# A minibinder for a RelE/ParE family toxin

The target is a type II toxin-antitoxin system RelE/ParE family toxin from a Dehalococcoidia bacterium.

Target sequence: MLAEVRWTPFADSQYQALTRRFPRARAAIDGALRTIGVAGRQLPVAPNSGGLRTVETRRLASVPHLVLIFSEDSEGVFWVEEIRLLQRPAP

Starting minibinder: MRRLSEDEIEFLYYNAANLGYEDPAEVVRRFARREGLEVDLEVLAGFNGNIPARFFDPEVVRRLRRAFPDLFERFARFLAELDAAA

Structure prediction before any mutation:
């Protein structure tokens, strides 16, 4: 059963900027969104984070390696709050 | 006229670096010029290509994001324009 996944305005702006700059990152980010929808509650809560969870994108050549930071609201909806760059794409 | 605080400068720098811009300090400098904002160039130079360690804590980013929503919205528009001109 897929859970609902939404973007905060901040994370949405990051997604737009990242996919604009690195078009191939869209598939990697969309794959991470699917992981959140399928199994987001099974992903561990980061200690000291106030309930934030993480999921990394798949490592693909010429695509930045990213992590999505997300939370669950009181209605069971997941919110992507931030995308972080873990590694620039290789030339 | 309006001068960016150190926290605002760090937040903008972090966001440019985190979005993969090659020279985040230059991006922040150009944004400030476009928006008529003063920026302490010594603070910008002090990053020396590094993201401040406190930004690895997601709660720090969450708090700053909540503190500066209008600034980030303006920055996001600037980044879209910058990328379109490139």
């Amino acid at each position: 059963m897929l859970a609902e996944v939404r973007w905060t305005p901040f994370a949405d702006s990051q997604y737009q900027a990242l996919t604009r700059r690195f078009p191939r990152a869209r598939a990697a980010i969309d794959g991470a969104l699917r992981t959140i929808g399928v199994a987001g509650r099974q992903l561990p809560v980061a200690p000291n984070s106030g309930g934030l969870r993480t999921v990394e994108t798949r490592r693909l050549a010429s695509v930045p390696h990213l992590v999505l930071i997300f939370s669950e609201d009181s209605e069971g909806v997941f919110w992507v709050e931030e995308i972080r760059l873990l590694q620039r794409p290789a030339p | 006229m309006r001068r960016l605080s150190e926290d605002e400068i760090e937040f903008l720098y972090y966001n440019a670096a985190n979005l993969g811009y090659e020279d985040p300090a230059e991006v922040v400098r150009r944004f400030a010029r476009r928006e008529g904002l003063e920026v302490d160039l010594e603070v910008l130079a002090g990053f020396n290509g590094n993201i401040p360690a406190r930004f690895f804590d997601p709660e720090v980013v969450r708090r700053l994001r909540r503190a500066f929503p209008d600034l980030f919205e303006r920055f996001a528009r600037f980044l879209a324009e910058l990328d379109a001109a490139a």

All structures and binding effects described here are computed predictions, and none has been measured.

## The target strand at Ile83 and Leu85

The first design carries Asn18→Asp, in the binder's first helix, and the modelled interaction gets much weaker. In the starting design, Asn18 hydrogen-bonds to the backbone of target Ile83 and Leu85 and rests against Arg84. With Asp there is no reliable pose from which to read new contacts. An amide can both donate and accept hydrogen bonds, whereas a carboxylate only accepts, so the likely cause is a lost donor and a charge pressed against the strand's backbone. Asn18 stays.

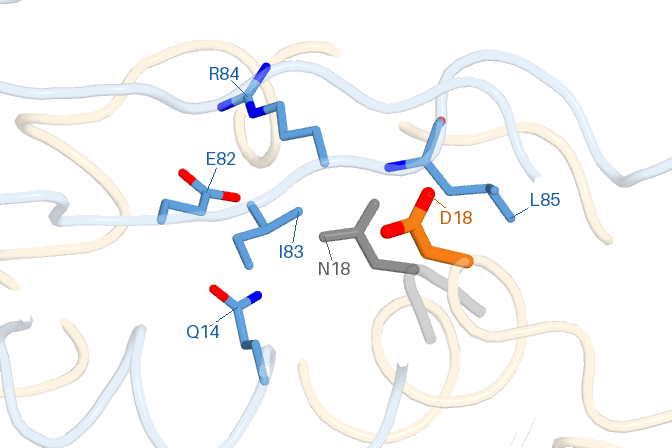
Asn18→Asp laid onto the earlier pose near target Gln14 and Glu82 to Leu85, with the old side chain gray, the new one orange and target residues blue. Dashes in these pictures mark polar contacts in a single prediction; the text goes by what most predictions agree on, which may be fewer bonds.

## The helical face from Ser13 to Arg21

With Ala76→Met, in the binder's fifth helix, the modelled interaction gets stronger. Alanine only grazes target Ser13, while the longer, flexible methionine packs against it, plausibly filling spare room. The surroundings shift as well: binder Pro58 moves from target Ile69 to Leu52, binder Asn15 leaves target Phe10, and binder Arg65 loses its salt bridge to target Glu81. The gain may therefore reflect some reseating of the binder too. Met76 joins the baseline.

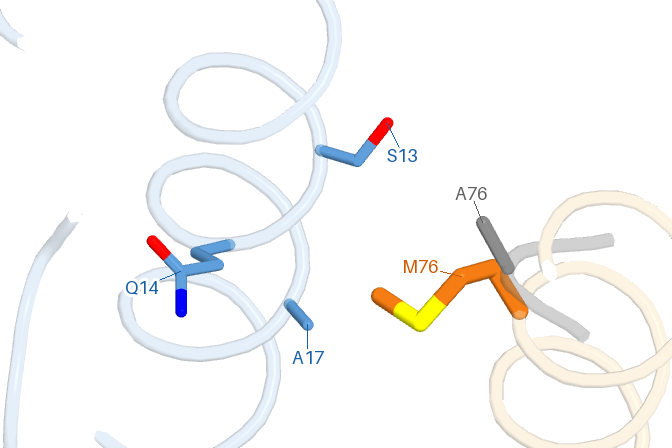
Ala76→Met beside target Ser13, Gln14 and Ala17.

Ala80→Asp, a turn further along that helix, weakens the modelled interaction. The alanine hardly reaches target Arg20, and the aspartate forms a salt bridge with it, but binder Asp83 stops packing against the same arginine. The new carboxylate may simply compete for a partner that is already engaged, while crowding negative charge onto the helix. The baseline keeps Ala80.

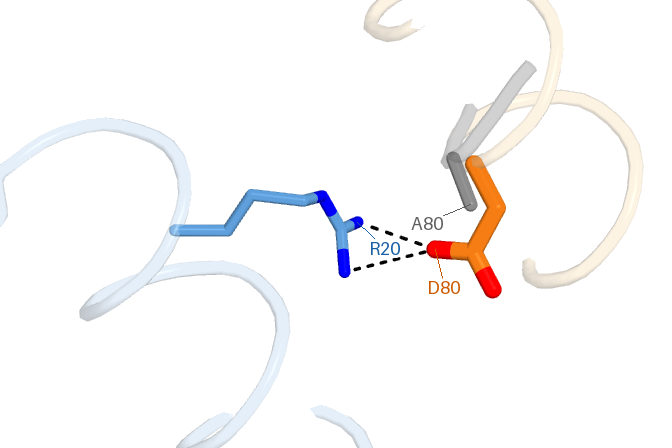
Ala80→Asp next to target Arg20.

Asp83→Glu leaves the modelled interaction about where it was. Binder Asp83 packs against and forms salt bridges with target Arg20 and Arg21, whereas the longer glutamate engages only Arg21. An acid suits this basic patch, and its exact reach seems to matter little. Asp83 is retained.

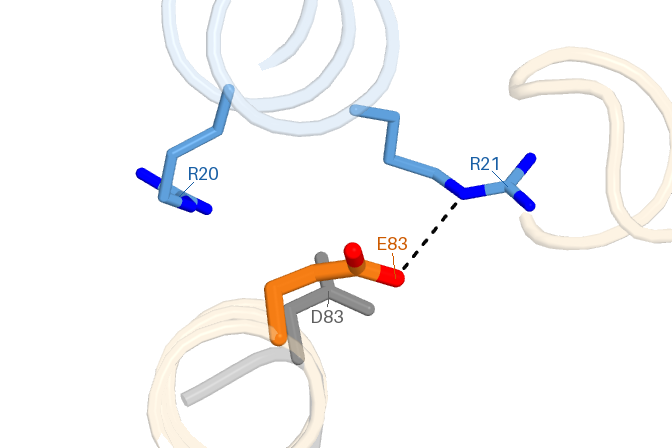
Asp83→Glu with target Arg20 and Arg21.

## Around Leu52 and Glu81

The modelled interaction weakens with Arg62→Glu, in the binder's fourth helix. Arginine lies against target Leu52 and forms a salt bridge with Glu81. Glutamate does neither and merely brushes target Phe10. Losing the long side chain and placing a negative charge near Glu81 could both contribute, and this edit cannot separate them. Arg62 remains.

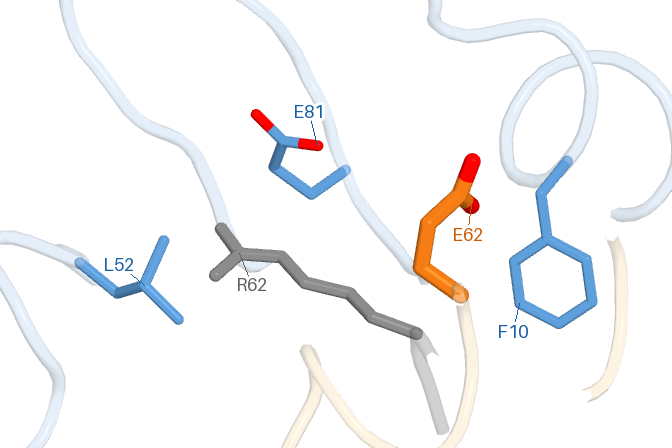
Arg62→Glu among target Phe10, Leu52 and Glu81.

## The loop at Arg88

Another charge reversal, Glu22→Arg, makes no appreciable difference to the modelled interaction. Glu22, in the loop after the binder's first helix, forms a salt bridge with target Arg88, which the replacement arginine scarcely touches. A pair between flexible loop residues may be worth little when water can solvate both charges. The baseline keeps Glu22.

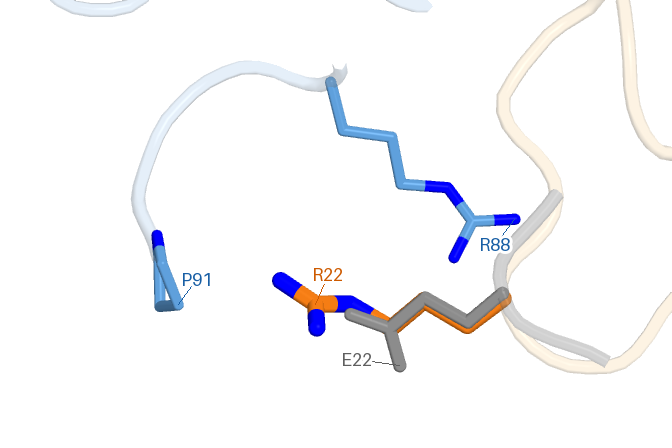
Glu22→Arg near target Arg88 and Pro91.

## Beside Arg84

Phe56→Ser, in the loop before the binder's fourth helix, strengthens the modelled interaction. Both residues hydrogen-bond to target Arg84 through their own backbone, so the contacts do not explain the gain. The phenyl ring has no steady packing partner on the target, and a polar side chain may sit more comfortably here or let the loop settle. Ser56 is carried forward.

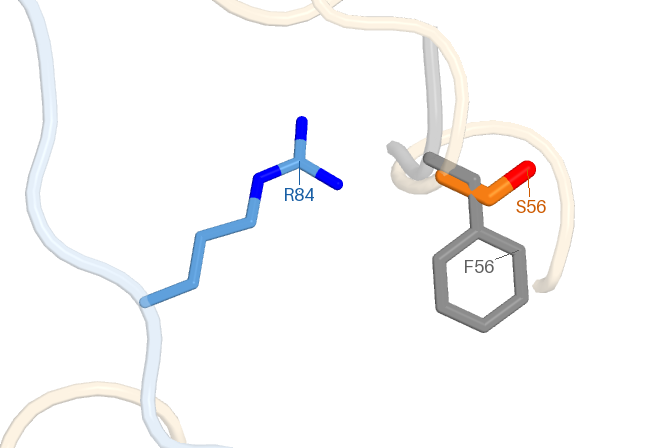
Phe56→Ser beside target Arg84.

## The start of the binder's first helix

After Glu6→Arg, the modelled interaction is essentially unchanged. Neither side chain makes a lasting contact with the target, which fits a position too remote for its charge to matter. Glu6 stays.

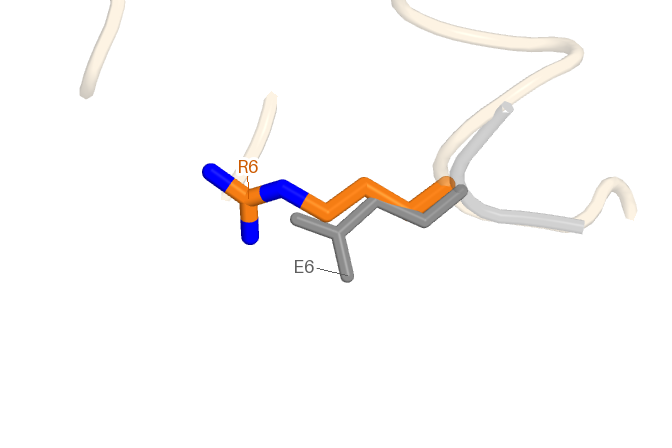
Glu6→Arg, with no target residue close enough to be drawn.

## Against Arg21

The design with Tyr21→Trp has much the same modelled interaction as the baseline. Either ring, carried on the binder loop after the first helix, packs against target Arg21, as aromatic faces often do with arginine. With tryptophan, however, the backbones of binder Leu19 and Gly20 lose their hydrogen bonds to that arginine. Any benefit from the larger ring may be offset by this disturbance. Tyr21 is kept.

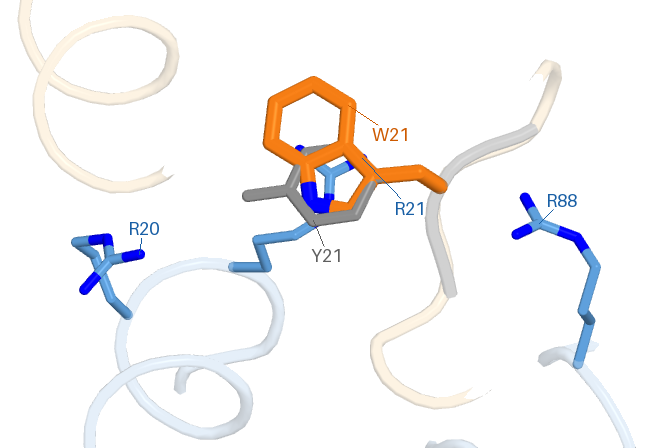
Tyr21→Trp with target Arg20, Arg21 and Arg88.

## Around Phe10

Arg65→Tyr, in the binder's fourth helix, makes the modelled interaction stronger. In the baseline, Arg65 packs on target Phe10 but no longer pairs with Glu81. Tyrosine keeps that packing, and its rigid ring probably makes a better neighbour for phenylalanine than a flexible, charged chain does. The gain comes even though binder Arg62 loses its packing against target Leu52. Tyr65 enters the baseline.

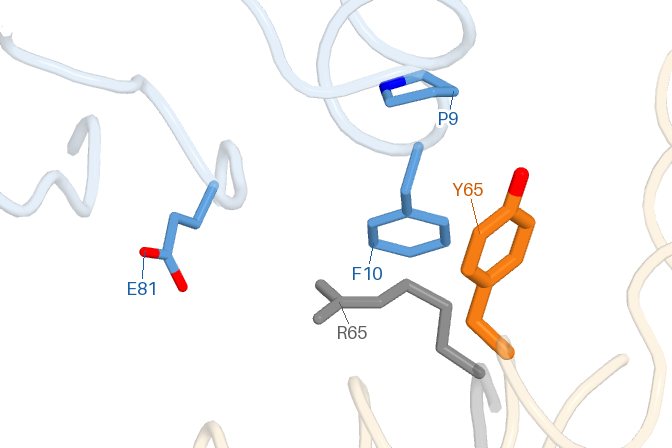
Arg65→Tyr near target Pro9, Phe10 and Glu81.

Phe72→Tyr, in the binder's fifth helix, has no clear effect on the modelled interaction. Both rings pack against target Phe10 and Ser13, and the added hydroxyl makes a hydrogen bond to the backbone of Phe10. That bond may only repay the cost of taking the hydroxyl out of water. The baseline retains Phe72.

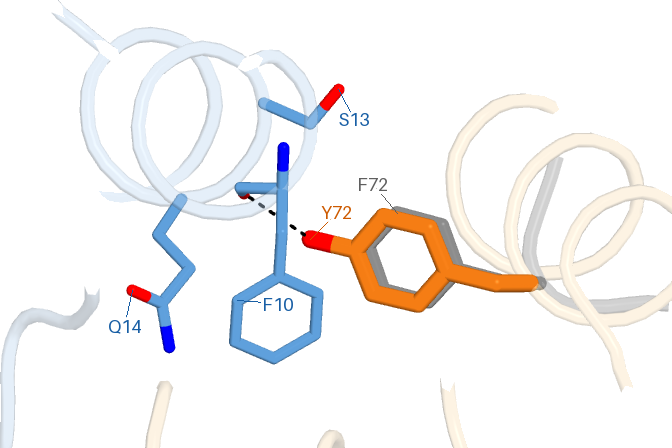
Phe72→Tyr against target Phe10, Ser13 and Gln14.

## The binder's third helix

The modelled interaction holds steady with Phe47→Leu. Neither residue is in regular contact with the target, and exchanging one hydrophobic side chain for another here apparently leaves the binding surface undisturbed. Phe47 stays.

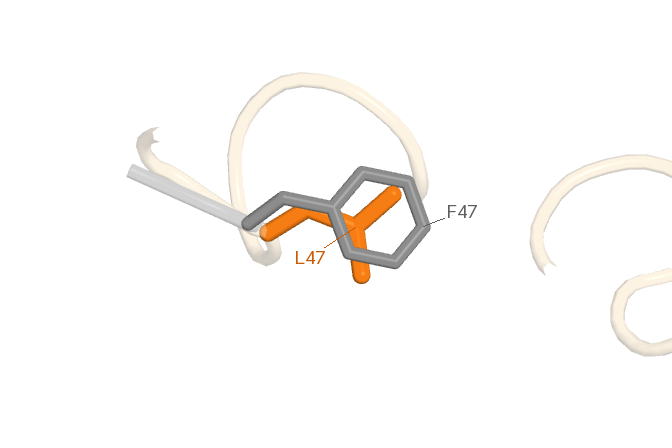
Phe47→Leu, with no target residue near enough to show.

## The binder loop facing Arg84

Ser56→Glu leaves the modelled interaction roughly level with the baseline. The backbone hydrogen bond to target Arg84 persists, and the glutamate forms no salt bridge despite the nearby positive charge. Since glutamate does about as well as serine, the earlier gain probably owes more to removing phenylalanine than to serine's small size. Ser56 remains.

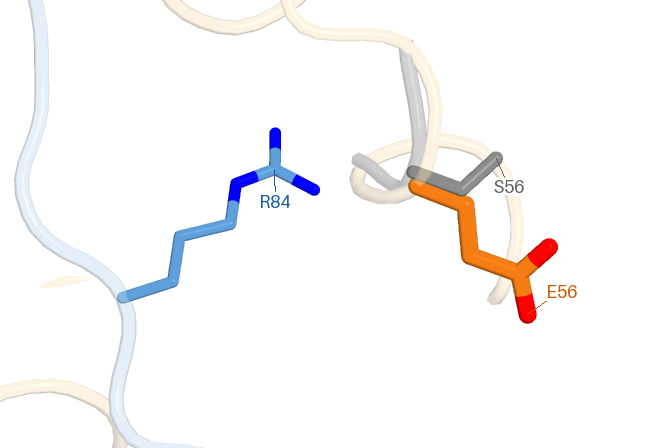
Ser56→Glu beside target Arg84.

## The binder's second helix

Ala25→Val produces no real change in the modelled interaction. Neither alanine nor the branched valine has a steady partner on the target, so the extra nonpolar surface has nothing to bury itself against there. Ala25 is kept.

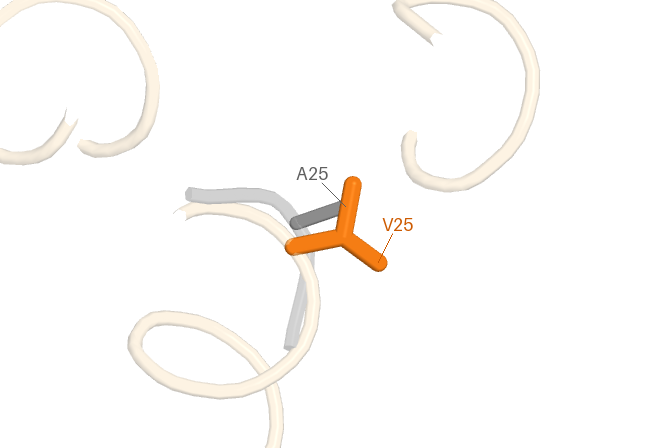
Ala25→Val, with no target residue within drawing range.

## Between Phe10 and Glu82

With Val61→Tyr, in the binder's fourth helix, the modelled interaction gets far weaker. Valine packs against target Phe10 and Glu82, and tyrosine touches the same residues, so the contacts alone do not account for the drop. A reasonable inference is that the space fits a compact side chain and a large ring strains the surrounding interface. Being near Phe10 is evidently not enough to make a position suit an aromatic residue. Val61 stays.

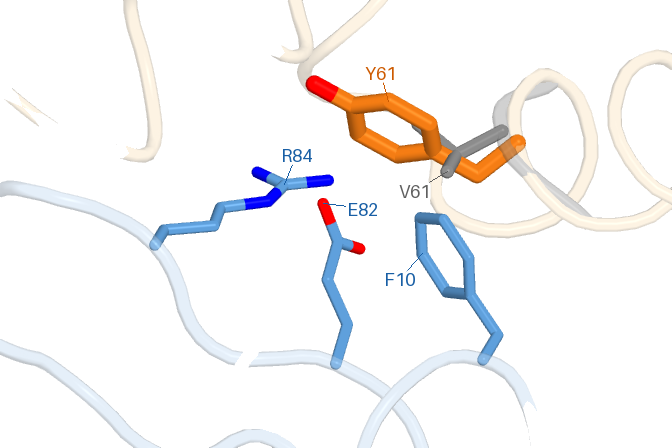
Val61→Tyr among target Phe10, Glu82 and Arg84.

## The edge near Arg20

Leu79→Ala, in the binder's fifth helix, leaves the modelled interaction much as before. Both side chains only skim target Arg20, suggesting that leucine's bulk adds little at this edge. Elsewhere, binder Leu19 loses its packing on target Gln14 without evident cost. The baseline keeps Leu79.

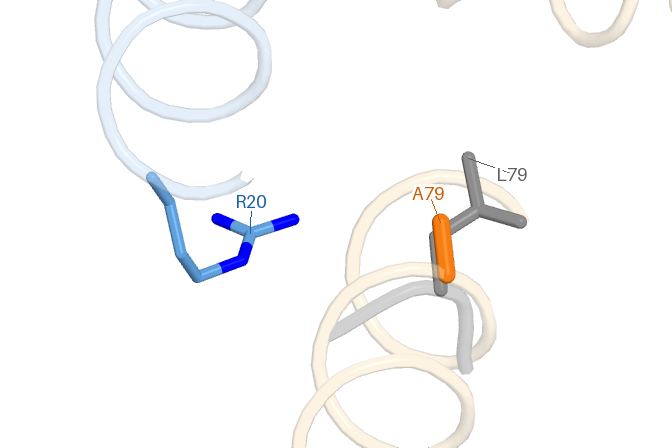
Leu79→Ala near target Arg20.

## The resulting complex

The best design overall carries Phe56→Ser + Arg65→Tyr + Ala76→Met. Its modelled interaction is much stronger than that of the starting design, and its interface is predicted with confidence.

Final minibinder: MRRLSEDEIEFLYYNAANLGYEDPAEVVRRFARREGLEVDLEVLAGFNGNIPARFSDPEVVRRLYRAFPDLFERFMRFLAELDAAA

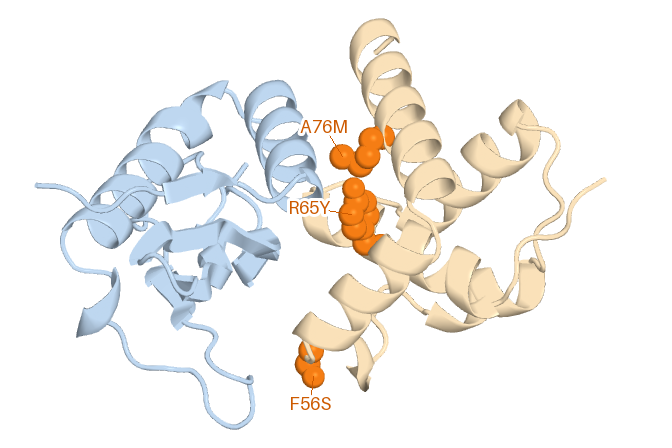
The whole final complex, with the target pale blue, the binder pale orange and the side chains that differ from the start as orange spheres.

## What this target wants from a binder

Along the target's strand, the predictions favor precise hydrogen bonding. Binder Asn18 supplies a neutral amide to the backbone of Ile83 and Leu85, and aspartate is a very poor substitute. Binder Tyr14, which is never edited, bonds to target Glu82 and Arg84. Binder positions 55 and 56 hold Arg84 through their backbone, with a polar side chain preferred over phenylalanine at 56.

On the helical face, they favor nonpolar packing sized to the space. Target Phe10 is surrounded by binder Phe11, Val61, Tyr65 and Phe72, with rings suiting 65 and 72 and the compact valine suiting 61. Binder Met76 reaches target Ser13, while binder Leu19 covers Gln14, Ala17 and Leu18. An aromatic ring at binder position 21 lies against target Arg21, and an acid at 83 serves the Arg20 and Arg21 patch.

Charge pairs count for less than their appearance suggests. The bridge from binder Glu22 to target Arg88 seems dispensable, and the predictions favor arginine over glutamate at binder position 62, although Arg62 has no steady contact in the final model. The edits at binder positions 6, 25, 47 and 79 make little predicted difference. The things to avoid are above all aspartate at 18 and a bulky ring at 61, followed by an acid at 62 or an extra acid at 80.